Side-chain replacements in a minibinder against a single-strand binding family protein

The target was a single-strand binding family protein from Eubacteriales, possibly one domain of it. Its site consisted mainly of β-strands bearing both hydrophobic and charged side chains.

Target sequence: MEITKKQEARVFGIKEAENRKNTIWANISTYEGKTQDGKSKYSSWNTNFVGGAYEKAKMLQEKDVIILTKAKIENTYDKEKEKLYVNLTVFDFEMKEIEAKDDE

Starting 83-residue binder: NQQQQQRRRRHRRQARQQLRRLLRLLQQLLRANQEDEDGDEELDRQLQRQIRRIQRFLRNEDGGPEELAALNFSIEIEFRDDN

A model of the two together, with the target as the first chain:
Amino acid sequence: MEITKKQEARVFGIKEAENRKNTIWANISTYEGKTQDGKSKYSSWNTNFVGGAYEKAKMLQEKDVIILTKAKIENTYDKEKEKLYVNLTVFDFEMKEIEAKDDE
Amino acid sequence: NQQQQQRRRRHRRQARQQLRRLLRLLQQLLRANQEDEDGDEELDRQLQRQIRRIQRFLRNEDGGPEELAALNFSIEIEFRDDN
């Protein structure tokens, strides 16, 4: 039984932000362990890549796996919309080793 | 209005589920920081504080919009040695 010391995430929906310069938006998926049935459990987070991470994120492709090294977590409840927002802002990250999937 | 009450109950249930997911993320980060020999003591304190606040809220089934807004926070996290 091992506990991951680094926060890994898989990146989806990579897109330049329209309303902010030098910002890339994406969803990231983090592993949360297994269910009682042995199935892997994941959570998805709205994430912005800014500053130095923006430059690195321009090289990201769909489904890339990264390791977060500097980030901000914000939890905000909007009373008007009655919705809880959890947003991540990534200031720096590292690429995890590339999966060996060269063939079809 | 019965539809609006059902919508508010659904939104509250969704918010509580989001908080449970957030709680698991924070607990994973806390464990990682504690296992790091050069772990950040201030980050440890901030993570523990927010974890306790979320847990206290989740134990109270009557928590509403004011209690949810009171849980707002922002935490910066860095996984680096100072040297």

The binder laid its first helix across the target strands, paired its own strand with target residues 69–75, and reached target Y77 and K79 with its third helix. All structures and binding effects were computational predictions, and nothing was measured. Each mutant was compared with the parent, the best design up to that point.

1. L19M/R24M/E78D performed about as well as the parent in silico and was not kept. M19 and D78 preserved packing on target L84 and K70, respectively. M24 gave up a salt bridge to target E32 but also removed a positive charge near target K41, possibly an even trade.

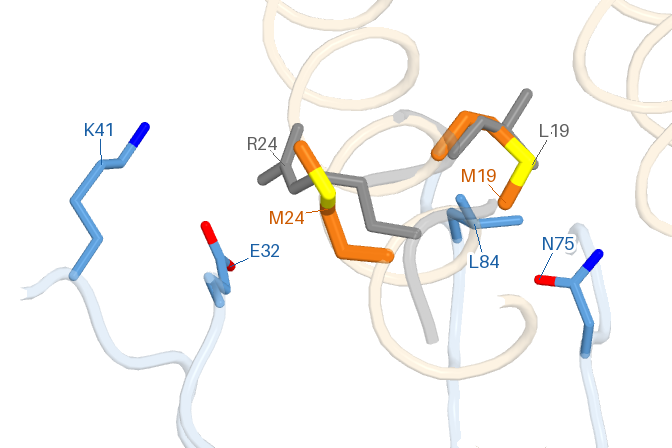
L19M and R24M near target E32, K41 and L84, with old side chains gray, new ones orange and target residues blue. Only one of the repeated predictions is pictured each time, with dashes for its possible hydrogen bonds; the discussion ignores those that don't recur across predictions.

2. Q17R/P65E/A69E was favored by the calculation and became the parent. In the third helix, E65 hydrogen-bonded to target Y77, and E69 took over from binder E66 the salt bridge to target K79. The replaced residues had only grazed this patch, and R17 made no stable contact, so the glutamates were the likelier cause.

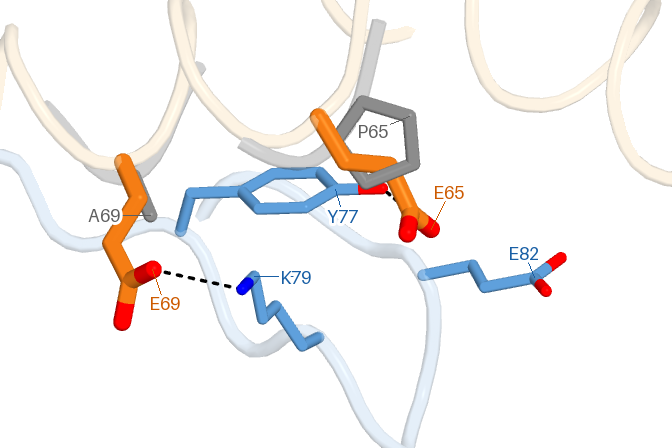
P65E and A69E near target Y77, K79 and E82.

3. L68Y/E69S/E76Q/F79M underperformed in silico. Y68 still lay against target Y77, but S69 lost the salt bridge to target K79. In the binder strand, Q76 and M79 no longer packed on target K72 and T69. Any of these losses could have contributed.

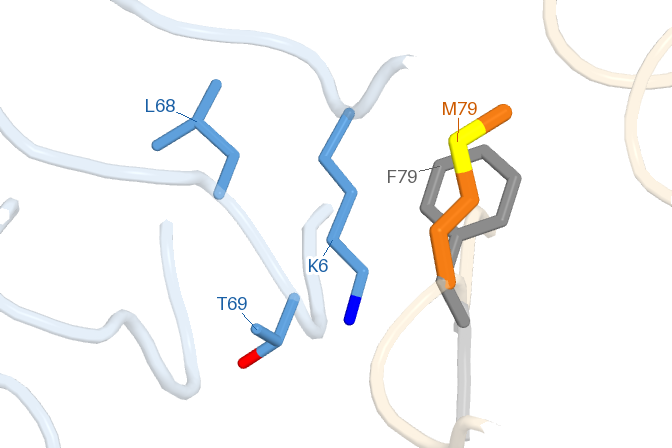
F79M near target K6, L68 and T69.

4. By the model, R21I/L22F/R24H was less likely to bind. In the first helix, I21 stayed on target W45 but could not reproduce arginine's hydrogen bonds to target S43 and S44. F22 reached further, to target I73 and E74, and H24 exchanged its salt bridge for hydrogen bonds, evidently without making up the difference.

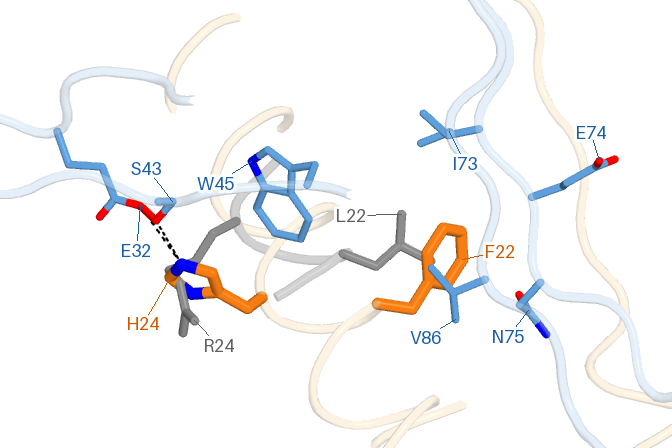
L22F and R24H near target E32, S43, W45, I73 and V86.

5. R8L/L22K/R80M was strongly disfavored by the calculation. K22 hydrogen-bonded to the backbone of target E74 but placed a charge among target W45, I73 and V86, probably a costly setting for it. L8 remained peripheral, while M80 gained backbone pairing with target I3.

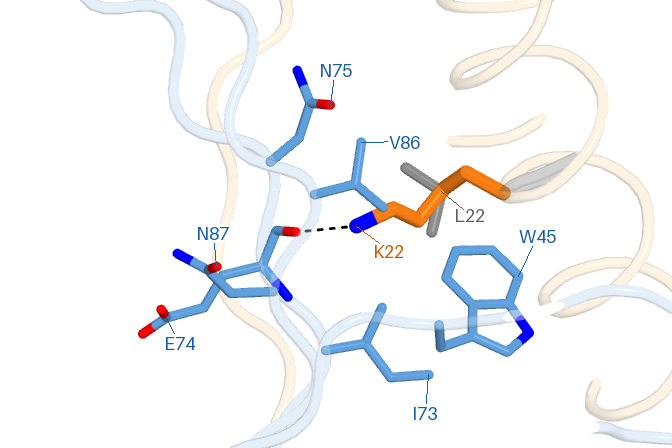
L22K near target W45, I73, E74 and V86.

6. R24Q/E35N/N72Y underperformed the parent in silico. Q24 lost the salt bridge to target E32, and position 35 stayed out of contact. In the loop before the binder strand, Y72 hydrogen-bonded to target E74 instead of the backbone of target Y77, perhaps a poorer anchor.

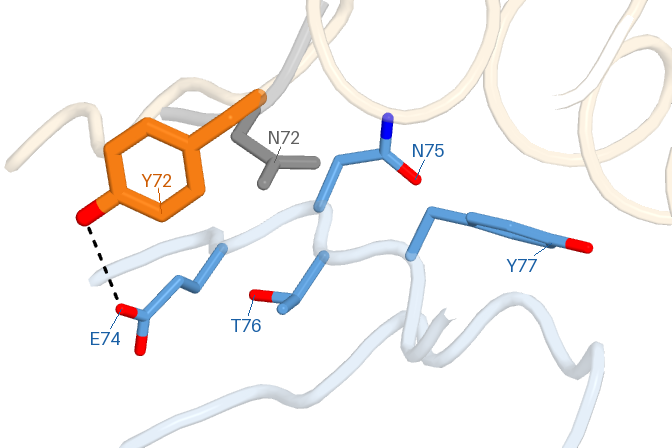
N72Y near target E74, T76 and Y77.

7. The calculation disfavored R21Q/L26F/D81Y. F26 gained packing on target I73, and Y81 on target K5, K6, I67 and T69. However, Q21 lost arginine's hydrogen bonds and its contact with target W45, which may have outweighed the added surface.

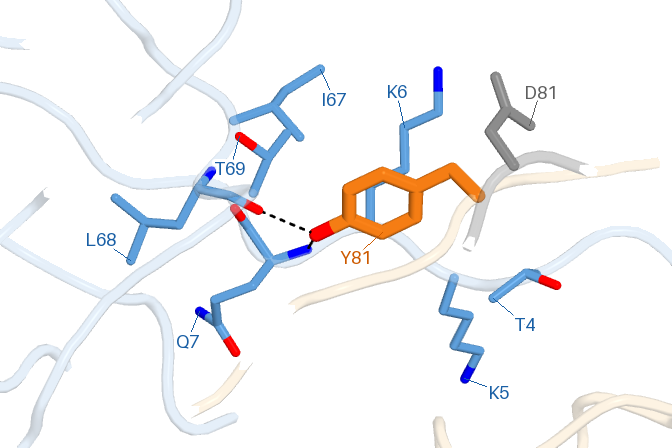
D81Y near target K5, K6, I67 and T69, with the old binder superposed on the new pose.

8. L22F/E76R/E78M was less likely to bind, by the model. R76 left target K72 for F91, while M78 paired with the target's N-terminal backbone. As in mutant 4, F22 spread onto target I73 and E74 and binder F73 lost its packing on target N75, suggesting that the ring crowded its neighbor.

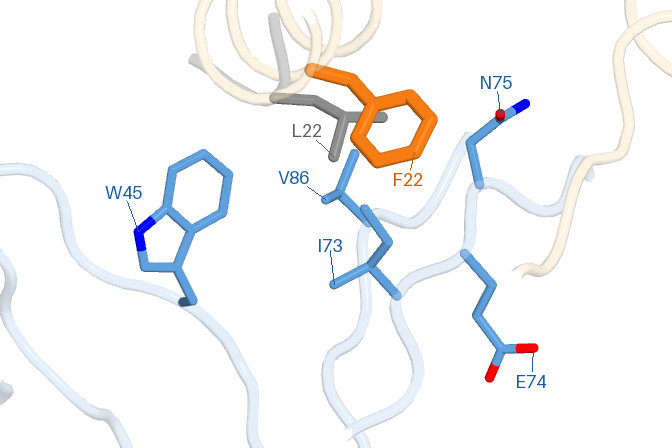
L22F near target I73, E74, N75 and V86.

9. In silico, H11K/R21M/A32H underperformed. K11 replaced hydrogen bonds to target E82 with a salt bridge, and H32 reached target I3, K5 and Q7. M21 scarcely met target W45 and made no hydrogen bonds, again pointing to the value of arginine there.

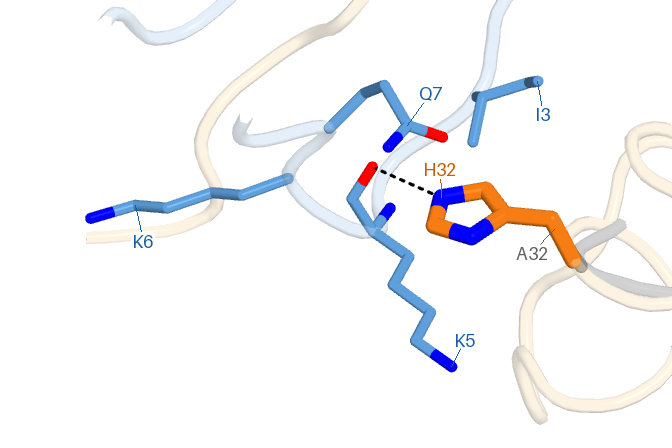
A32H near target I3, K5 and Q7, with the old binder superposed on the new pose.

10. R21H/L25Y/N72S/I77E was much less likely to bind, by the model. H21 lost the hydrogen bonds to target S43 and S44, Y25 extended from target W45 to I73, and S72 stopped packing on target T76. E77 kept its backbone pairing with target A71, but its charge may have suited the hydrophobic surroundings poorly.

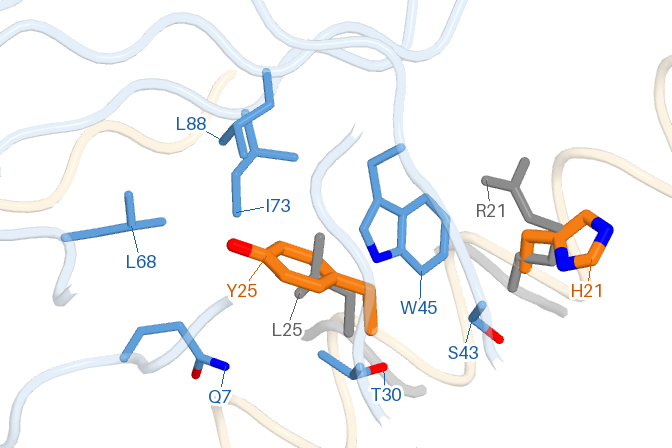
L25Y and R21H near target S43, W45 and I73.

11. The calculation strongly disfavored L25V/L71A/I77L. V25 still touched target W45, A71 and L77 kept their backbone hydrogen bonds, and L77 added packing on target I73. These contacts did not explain so large a decline.

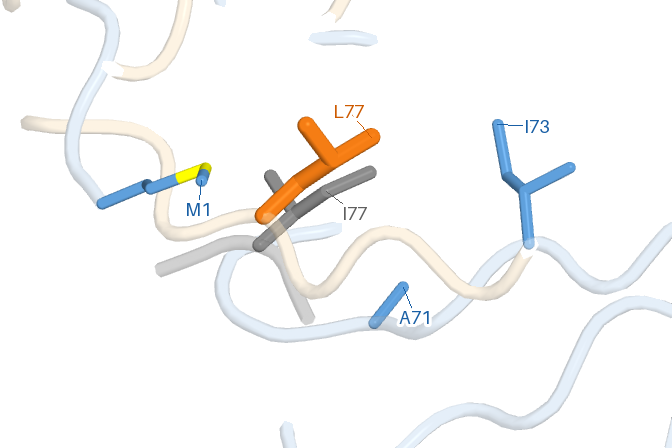
I77L near target M1, A71 and I73.

12. Q14N/R21N/L22A underperformed by a wide margin in silico. N14 lost only a marginal contact, but N21 fell away from target S43, S44 and W45, and A22 kept target V86 while losing N75. The shorter side chains probably left the middle of the first helix poorly supported.

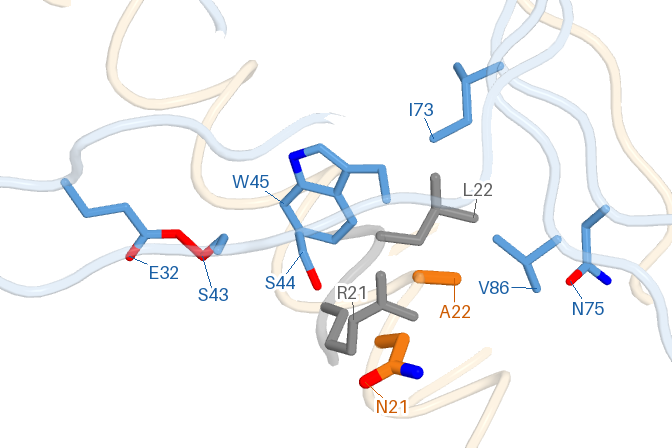
L22A and R21N near target S43, S44, W45, N75 and V86.

13. L19Y/L29T/N72R/F73N was heavily disfavored by the calculation. In the parent, L19 had rested on target L84, N72 on T76 and F73 on N75, with L29 barely engaged. The mutant could not be placed reliably on the target, so its contacts could not be interpreted.

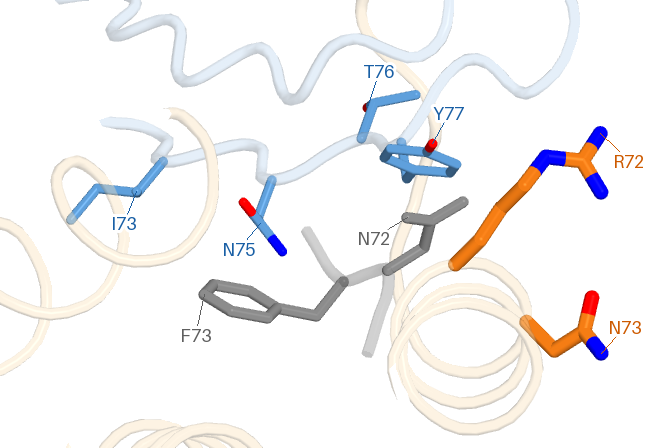
N72R and F73N near target N75, T76 and Y77, with the mutant superposed on the parent's pose.

14. Q28H/D36S/L71A was neither favored nor disfavored by the calculation, and the parent stood. H28 and S36 gained hydrogen bonds to target Q7 and T4, while binder R24 lost its salt bridge. A71 kept the backbone bond to target N75, and its tolerance here suggested that mutant 11 had suffered from its other replacements.

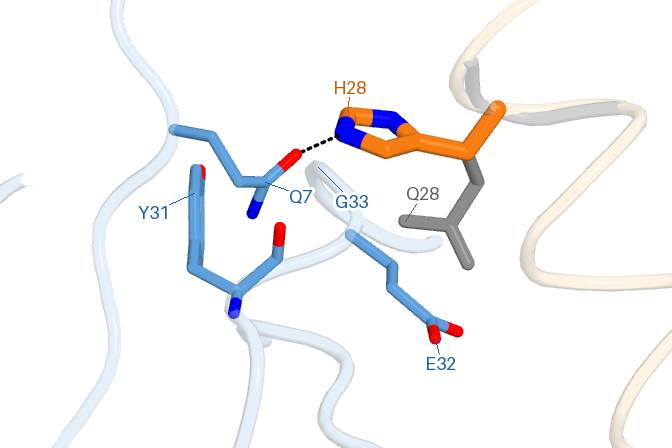
Q28H near target Q7, Y31 and E32, with the old binder superposed on the new pose.

15. Q28R/N33V/E66D/S74T outperformed the parent in silico and succeeded it. R28 gave up a bond to the backbone of target Y31, hydrogen-bonded to target Q7, and took over the salt bridge to target E32 from binder R24. V33 newly packed on target I3, D66 paired with target K79, and T74, whose branched side chain suits strands, packed on target K72 and E74. No single replacement could be credited.

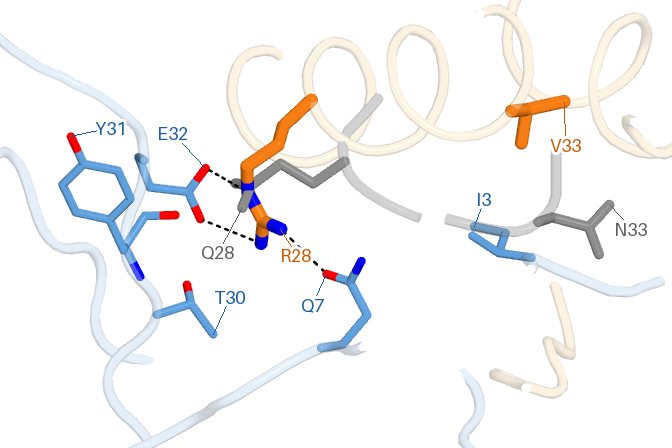
Q28R and N33V near target I3, Q7, Y31 and E32.

16. By the model, H11Q/L22I/L29N/L43K was far less likely to bind. Q11 lost the hydrogen bonds to target E82, whereas I22 retained leucine's contacts and added target I73. N29 and K43 abandoned the patch formed by target M1 and I3, plausibly because polar side chains could not cover it as the leucines had.

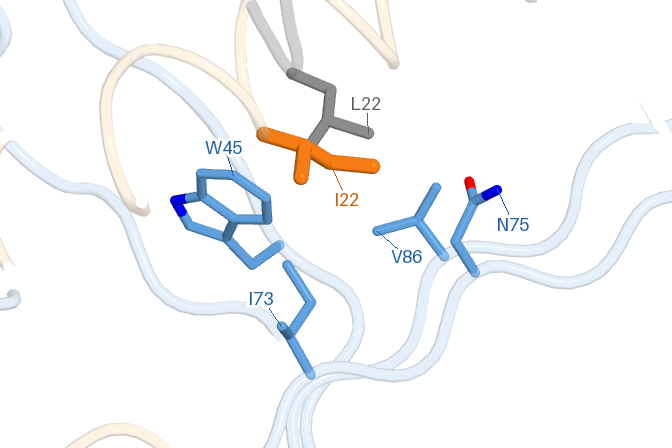
L22I near target I73, N75 and V86.

17. H11N/L29Y/N83Q was more likely to bind, by the model, and became the parent. Where leucine had packed only on target I3, Y29 also covered target K5, Q7 and I73 and hydrogen-bonded to Q7. N11 retained only the bond to the backbone of target E82, and Q83 made no lasting contact. Tyrosine was thus the likeliest contributor, although it was not tested alone.

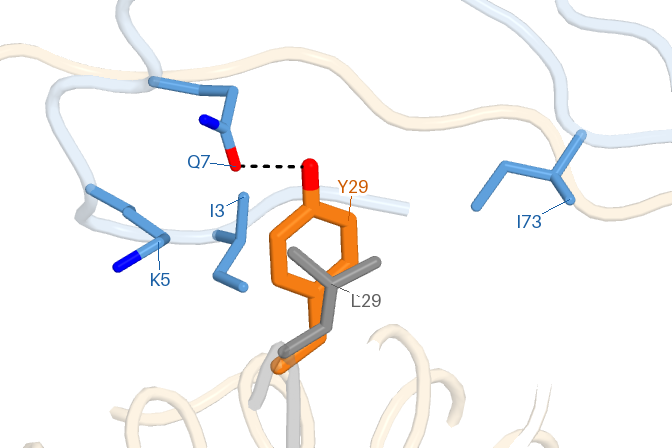
L29Y near target I3, K5, Q7 and I73.

18. L22V/L25F/I75A greatly underperformed in silico. V22 lost target N75, while F25 spread from target W45 to Q7 and I73. A75 kept its backbone pairing with target I73, but binder Q18 detached from target L84. The altered side-chain sizes may have unsettled the first helix.

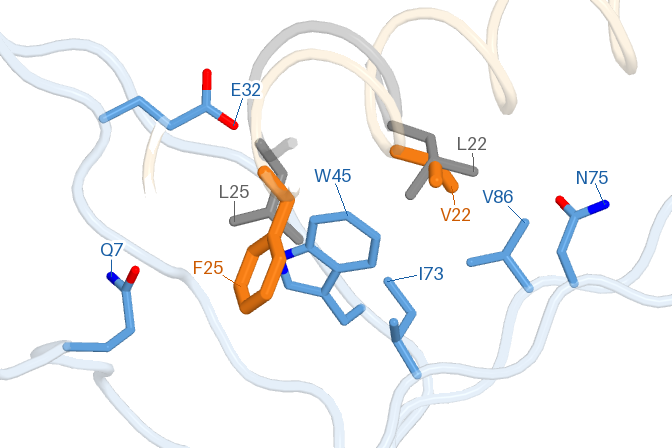
L22V and L25F near target Q7, W45, I73, N75 and V86.

The best design was mutant 17, which carried Q17R/P65E/A69E, Q28R/N33V/E66D/S74T and H11N/L29Y/N83Q. The calculation strongly favored it over the start and modelled its interface with confidence.

Final sequence: NQQQQQRRRRNRRQARRQLRRLLRLLQRYLRAVQEDEDGDEELDRQLQRQIRRIQRFLRNEDGGEDELEALNFTIEIEFRDDQ

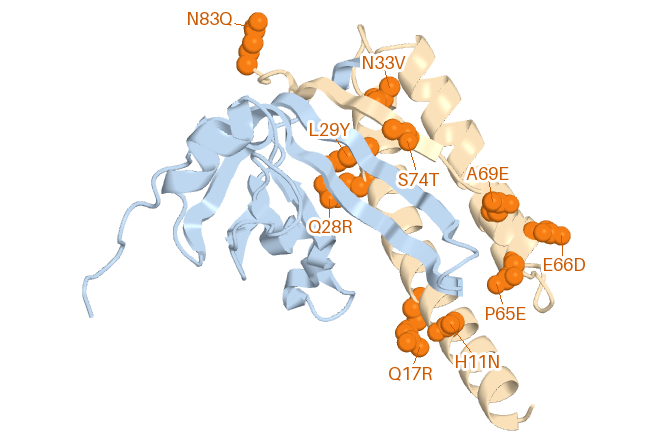
The final complex, with the target pale blue, the binder pale orange and side chains differing from the start as orange spheres.

Because replacements came in groups, preferences at single positions remained inferences. The predictions favored a binder strand, residues 73–80, paired with target residues 69–75 and the target's N-terminus, with binder N72 bonded to the backbone of target Y77. In the first helix they favored R21, packing on target S43 and W45 and hydrogen-bonding to S44, and leucines at 22 and 25 against target V86 and W45. Every mutant altering binder position 21, 22, 25, 72, 76 or 77 was disfavored, even when it gained contacts.

Around this core, the predictions favored covering target M1 and I3 with binder Y29, V33 and L43, and matching charges with binder R28 opposite target E32 and acidic residues in the third helix near target Y77 and K79. They argued against small polar residues at binder position 29, charges in the hydrophobic patches, and either larger or smaller side chains at binder positions 22 and 25.